# Point mutations in a minibinder against an Hpt domain-containing protein

The target is an Hpt domain-containing protein from the Vibrio harveyi group.

Target sequence: MDKSVFERSTGVAFGSDKGMFFRQLAIKSLQAFQDDARQNCFSNKVLAHRLKGIVSTCGADNAVNVCKKIELYDEIMNKHRTKVIFVRLAAQIICELKHNSEE

Starting binder sequence: QNFSKESSERIFKEFDEDMKKAVDANLSVLEKLLNSGVNSPKDREDLKKARDALKRVKEDPSEENVYRFYDAVDSLSSEVKKIYNDGPDRAF

Structure prediction before any mutation:
Amino acid sequence: MDKSVFERSTGVAFGSDKGMFFRQLAIKSLQAFQDDARQNCFSNKVLAHRLKGIVSTCGADNAVNVCKKIELYDEIMNKHRTKVIFVRLAAQIICELKHNSEE
Amino acid sequence: QNFSKESSERIFKEFDEDMKKAVDANLSVLEKLLNSGVNSPKDREDLKKARDALKRVKEDPSEENVYRFYDAVDSLSSEVKKIYNDGPDRAF
Repeated sequence: MDKSVFERSTGVAFGSDKGMFFRQLAIKSLQAFQDDARQNCFSNKVLAHRLKGIVSTCGADNAVNVCKKIELYDEIMNKHRTKVIFVRLAAQIICELKHNSEE
Repeated sequence: QNFSKESSERIFKEFDEDMKKAVDANLSVLEKLLNSGVNSPKDREDLKKARDALKRVKEDPSEENVYRFYDAVDSLSSEVKKIYNDGPDRAF
């Protein structure tokens, strides 16, 4: 994750107390997103819009690009495999948000 | 920083590989329909357009070419579209 983009997007330092609070909110949103993707209750278009919104605000630019690409190829790709990619991408971003600010 | 970029590029690479396989699976289904599953002259013409559009996606996966393929699929008859839409999941 690009910490400078996170700080520009949120207005707070990645390692600050406010930054840690924002990161925890984003993690909860990503975990809820994963649950929705696993339950197959939403179309991949809806899931892509939701994930893109979450990752844009926390500076995961590469994840935004993946979301855009998934949205483009939705009707070519297997719908279940696309949901697996969503869950994996969210898990990666959660891991990066949990990373200790000392690094 | 470096970990984050490398992980995202790995997910991109895996998605691209899956996409190439999906394009080939979709092409295989379209070719099978052209060869054995459809007899209507209109259905054959529409299937040829979809197949050719998907070949262009394989050569150049631009947004324009992808949407042209989607338009070609949307123009298929309901019966042919149903058969096509079921096929790629089994080809994986």

All structures and binding outcomes here are computed predictions, not measurements.

Trial 1. Mutating binder serine 8 to alanine leaves predicted affinity about the same, so the starting design remains the parent, the best design so far. Both side chains, in helix 1, rest against target Asn62, which suggests that the serine hydroxyl adds little.

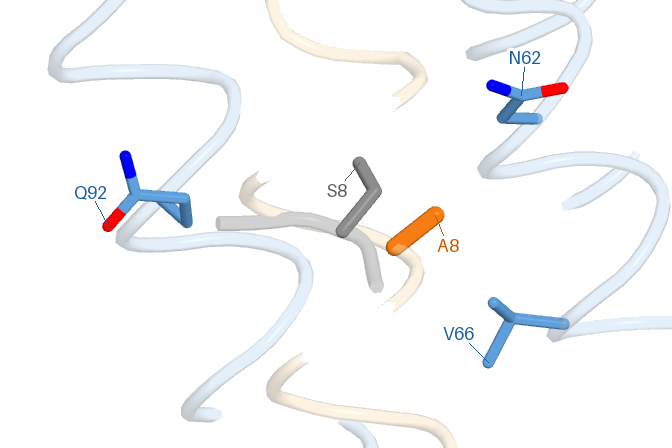
Serine 8 to alanine, with the old side chain in gray, the new one in orange, and target Asn62, Val66 and Gln92 in blue. Only one of the repeated predictions is pictured each time, with dashes for its possible hydrogen bonds; only those that persist from model to model count as bonds in the text.

Trial 2. Tyrosine 67 to isoleucine, in helix 3, scores level with the parent and is not kept. The tyrosine lies against target Leu72, while isoleucine makes no lasting target contact. That contact appears dispensable, perhaps because binder Glu63 and Val66 also cover Leu72.

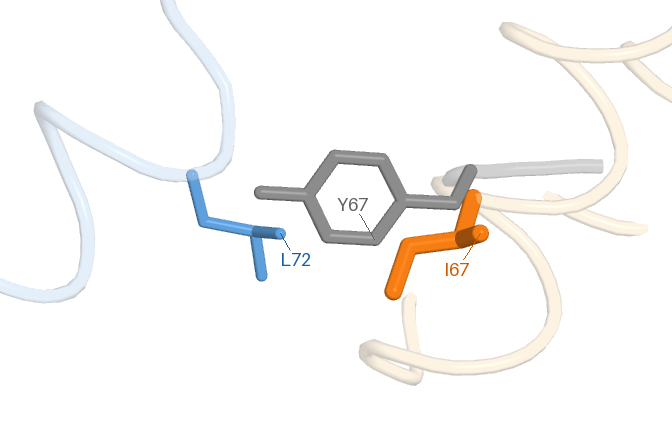
Tyrosine 67 to isoleucine, with target Leu72.

Trial 3. Changing glutamate 14 to tyrosine, in helix 1, makes little difference to the modelled interaction, and the parent stays. A salt bridge to target Arg88 gives way to packing against target Ile85. The new hydrophobic contact may offset the lost charge pair.

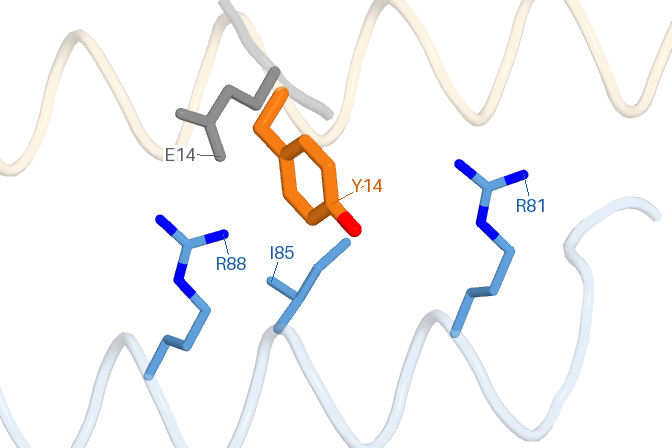
Glutamate 14 to tyrosine, with target Arg81, Ile85 and Arg88.

Trial 4. Alanine 22 to valine, in helix 1, is predicted to bind worse and is discarded. Both residues contact target Ile76 and Met77. However, binder Asn26 loses its hydrogen bond to the Ile76 backbone, and binder Phe92 leaves target Asn78, which gains a hydrogen bond with the backbone of binder Ala91. Valine branches close to the backbone and may fit this helical site awkwardly.

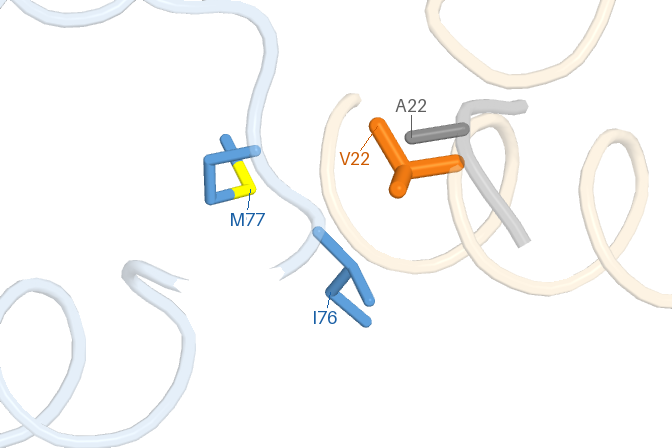
Alanine 22 to valine, with target Ile76 and Met77.

Trial 5. With serine 4 to threonine, in the N-terminal loop, predicted affinity holds steady and the parent is retained. Threonine keeps the contact with target Met1 but lacks serine's hydrogen bond to target Glu96. Elsewhere, binder Arg90 gains a hydrogen bond to the backbone of target Glu75. These changes may cancel, or each may matter little.

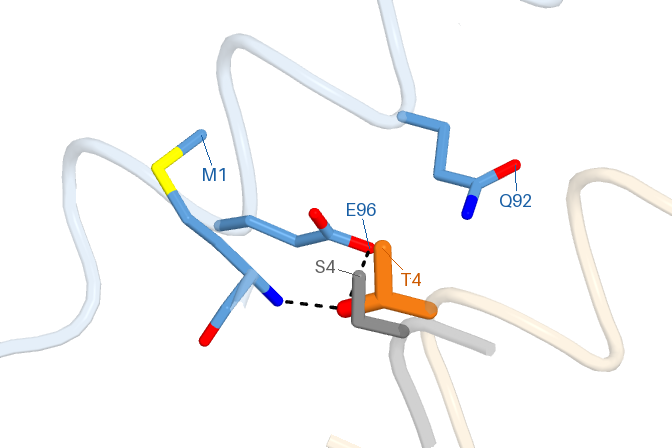
Serine 4 to threonine, with target Met1, Gln92 and Glu96.

Trial 6. Alanine 22 to methionine scores above the parent and is carried forward. Methionine meets the same target residues as alanine, Ile76 and Met77. Since valine scores below alanine here, added hydrophobic bulk alone is an unlikely explanation. A long, flexible, unbranched side chain may adapt to this nonpolar patch without displacing its neighbours.

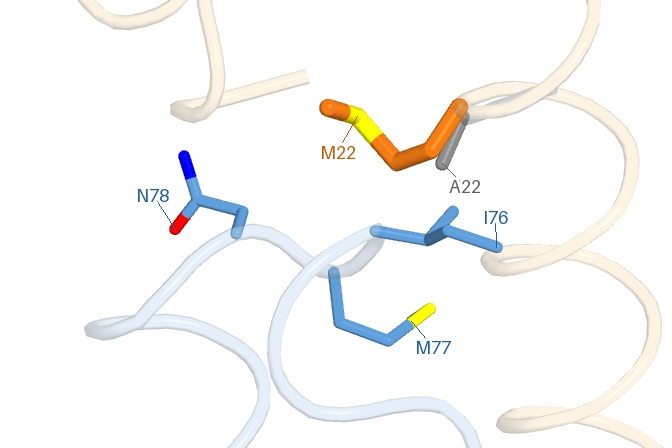
Alanine 22 to methionine, with target Ile76, Met77 and Asn78.

Trial 7. On the new parent, glutamate 63 to tyrosine makes the modelled interaction weaker and is dropped. Either side chain sits against target Leu72, but binder Tyr70, further along helix 3, loses its hydrogen bond to the backbone of target Glu75. The larger ring may shift how this helix meets the target.

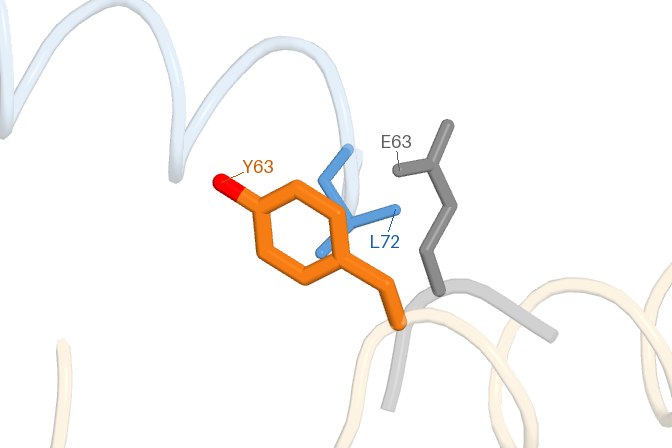
Glutamate 63 to tyrosine, with target Leu72.

Trial 8. Phenylalanine 12 to tyrosine, in helix 1, is predicted to bind about as well as the parent and is not adopted. The ring still contacts target Val66 and Lys69, and tyrosine adds a hydrogen bond to Lys69. Such a bond may bring little when water can satisfy the same groups.

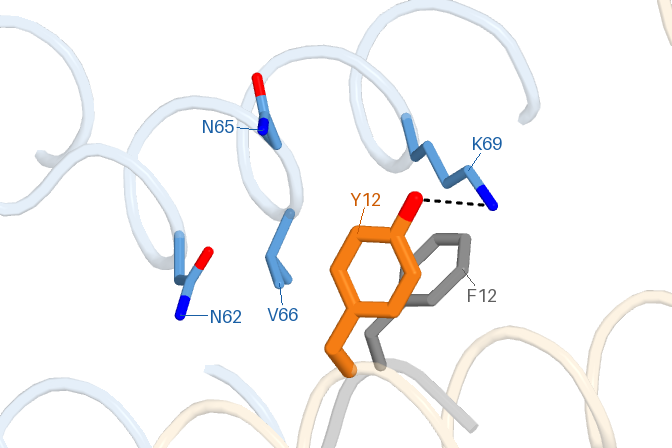
Phenylalanine 12 to tyrosine, with target Asn62, Asn65, Val66 and Lys69.

Trial 9. When phenylalanine 69 is changed to isoleucine in helix 3, predicted affinity falls, and the parent stands. The ring packs against target Ile76, which the shorter isoleucine only grazes. Binder Met22 also loses contact with Ile76, and binder Ile11 with target Arg88. The ring's reach therefore seems to support packing beyond its own position.

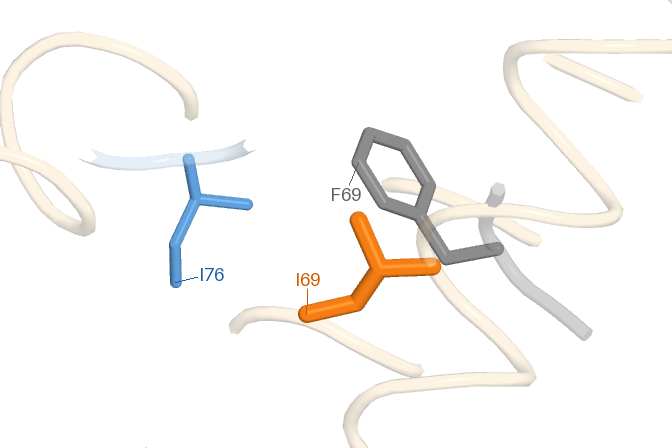
Phenylalanine 69 to isoleucine, with target Ile76.

Trial 10. Glutamine 1 to arginine scores about the same as the parent and is set aside. Neither residue, at the tip of the N-terminal loop, holds a stable contact with the target. The backbone of binder Asp89 gains a hydrogen bond to target Asn78, without evident benefit.

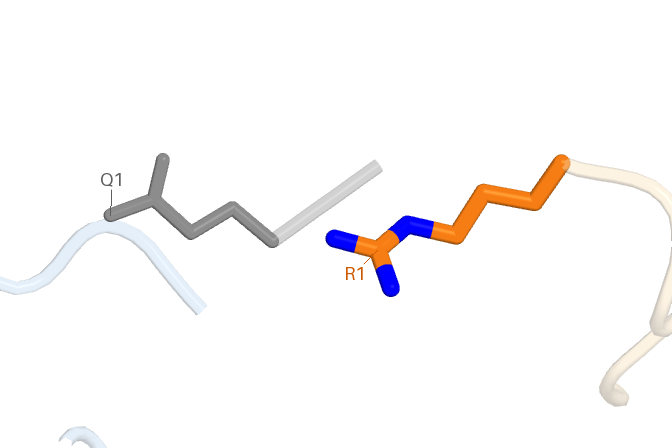
Glutamine 1 to arginine, with the old binder laid onto the new pose and no target residue near enough to draw.

Trial 11. Glutamate 14 to tyrosine, now made in the parent carrying Met22, is predicted to bind worse and is rejected. The salt bridge to target Arg88 is lost again, but this time the ring only brushes Arg88 and lacks the packing against target Ile85 seen in trial 3. That missing compensation may explain why the same mutation fares differently in the two parents.

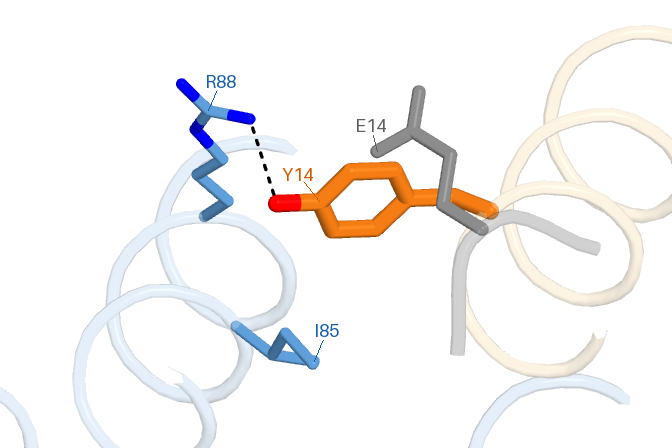
Glutamate 14 to tyrosine, with target Ile85 and Arg88.

Trial 12. Glutamate 14 to serine also scores below the parent, so glutamate stays. Short and uncharged, serine scarcely reaches target Arg88 and cannot replace the salt bridge. This supports the inference that losing the charge pair is costly unless another contact takes its place.

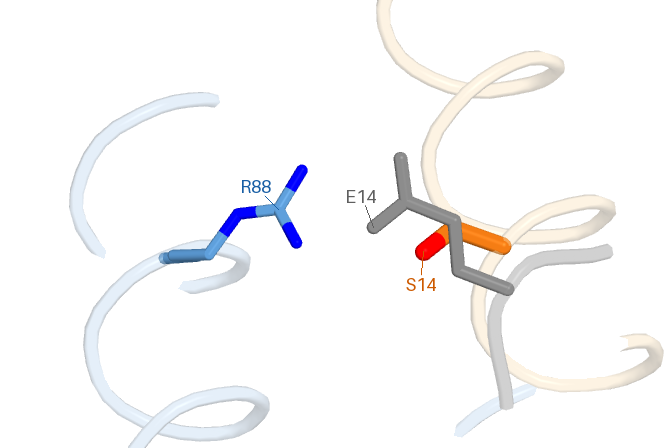
Glutamate 14 to serine, with target Arg88.

Trial 13. Serine 4 to asparagine leaves the modelled interaction essentially unchanged and is not kept. In this parent, serine makes only a glancing contact with target Gln92, as does asparagine. Together with trial 5, this suggests that the loop position contributes little.

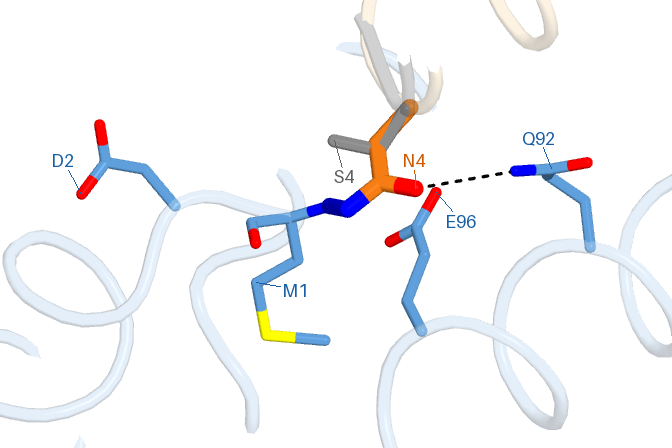
Serine 4 to asparagine, with target Met1, Asp2, Gln92 and Glu96.

Trial 14. With phenylalanine 12 to glycine, predicted affinity rises sharply, and this design becomes the parent. Glycine gives up nearly all the ring's contact with target Val66 and Lys69, while binder Ser8, a turn earlier in helix 1, gains contact with target Asn62. The contacts alone do not explain so large a gain, and glycine usually destabilizes helices. Possibly a ring here, whether phenylalanine or tyrosine, keeps the start of the helix from settling against the target.

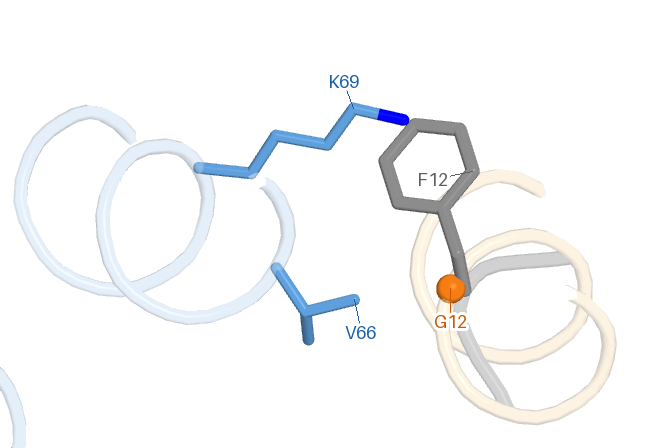
Phenylalanine 12 to glycine, with target Val66 and Lys69.

Trial 15. Aspartate 18 to glutamate, in helix 1, scores on a par with the new parent and is not carried forward. Aspartate only skims target Met77, Arg81 and Ile85, whereas the longer glutamate lies against Met77 and Arg81 and forms a salt bridge with the arginine. The cost of ordering and desolvating the side chain may cancel that gain.

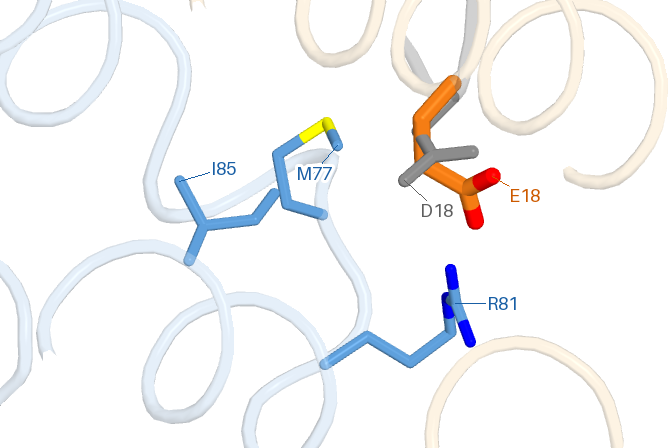
Aspartate 18 to glutamate, with target Met77, Arg81 and Ile85.

Trial 16. Asparagine 26 to histidine, in helix 1, has no clear effect on predicted affinity, and the parent stays. Histidine preserves the hydrogen bond to the backbone of target Ile76 and adds packing against that residue. The shared hydrogen bond may be what matters here.

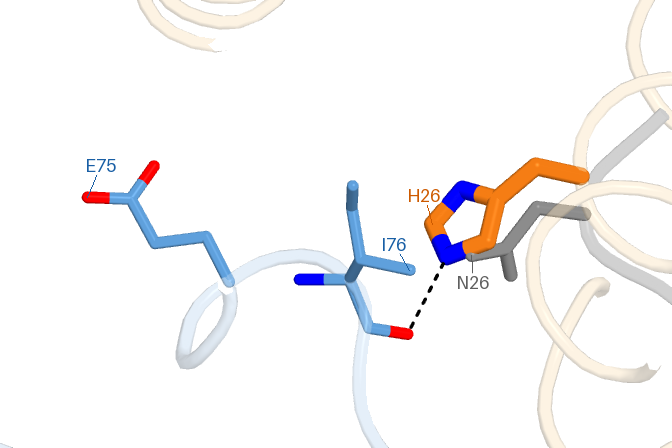
Asparagine 26 to histidine, with target Glu75 and Ile76.

Trial 17. With serine 7 to tyrosine, in the loop before helix 1, the modelled interaction gets weaker, and serine is retained. Serine hardly meets target Gln92, while tyrosine rests against it. The added contact does not explain the decline, though bulk here could hinder the seating of the nearby helix.

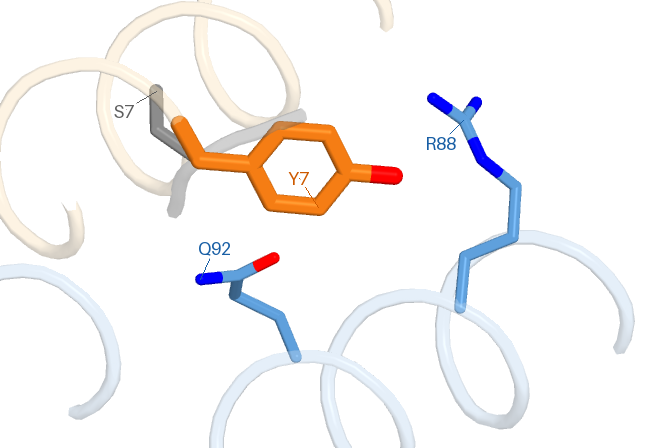
Serine 7 to tyrosine, with target Arg88 and Gln92.

The best design overall comes from trial 14 and carries alanine 22 to methionine and phenylalanine 12 to glycine. It is predicted to bind far better than the starting design, and its interface is modelled with confidence.

Final binder sequence: QNFSKESSERIGKEFDEDMKKMVDANLSVLEKLLNSGVNSPKDREDLKKARDALKRVKEDPSEENVYRFYDAVDSLSSEVKKIYNDGPDRAF

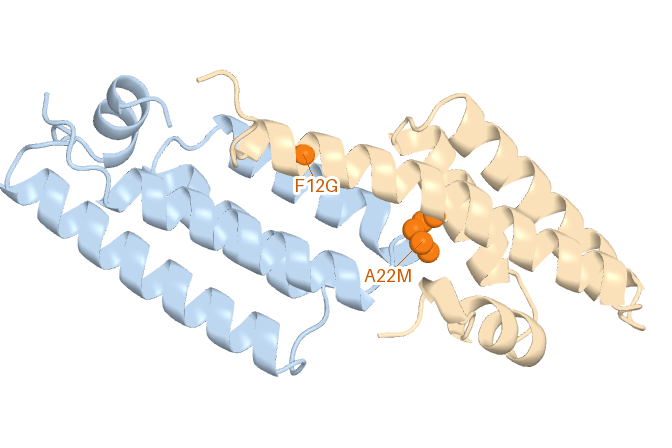
The final complex, with the target in pale blue, the binder in pale orange and the side chains that differ from the start as orange spheres.

The predictions favor a binder whose helices 1 and 3 cover the hydrophobic surface around target Leu72, Tyr73, Ile76 and Met77. At binder position 22, flexible methionine is preferred to alanine or valine, and at position 69 phenylalanine reaches target Ile76 better than isoleucine. Binder Phe15, Met19, Pro61, Val66 and Tyr70 also line this surface, although no trial tests them.

Polar contacts surround this patch in the model. Binder Asn26 hydrogen bonds to the backbone of target Ile76, a role histidine can also fill, and binder Tyr70 to the backbone of target Leu72 and Glu75. Glutamate is favored at binder position 14, opposite target Arg88. The salt bridges from binder Glu6 to target Arg88 and from binder Asp16 to target Lys69 remain untested.

At binder position 12, the predictions strongly favor glycine over an aromatic ring. They disfavor tyrosine at positions 7 and 63, valine at 22, isoleucine at 69, and loss of the Glu14 salt bridge without a replacement contact. Extra contacts at positions 12, 18 and 26 bring no clear gain, so the predictions appear to reward how well the helices fit more than how many contacts they make.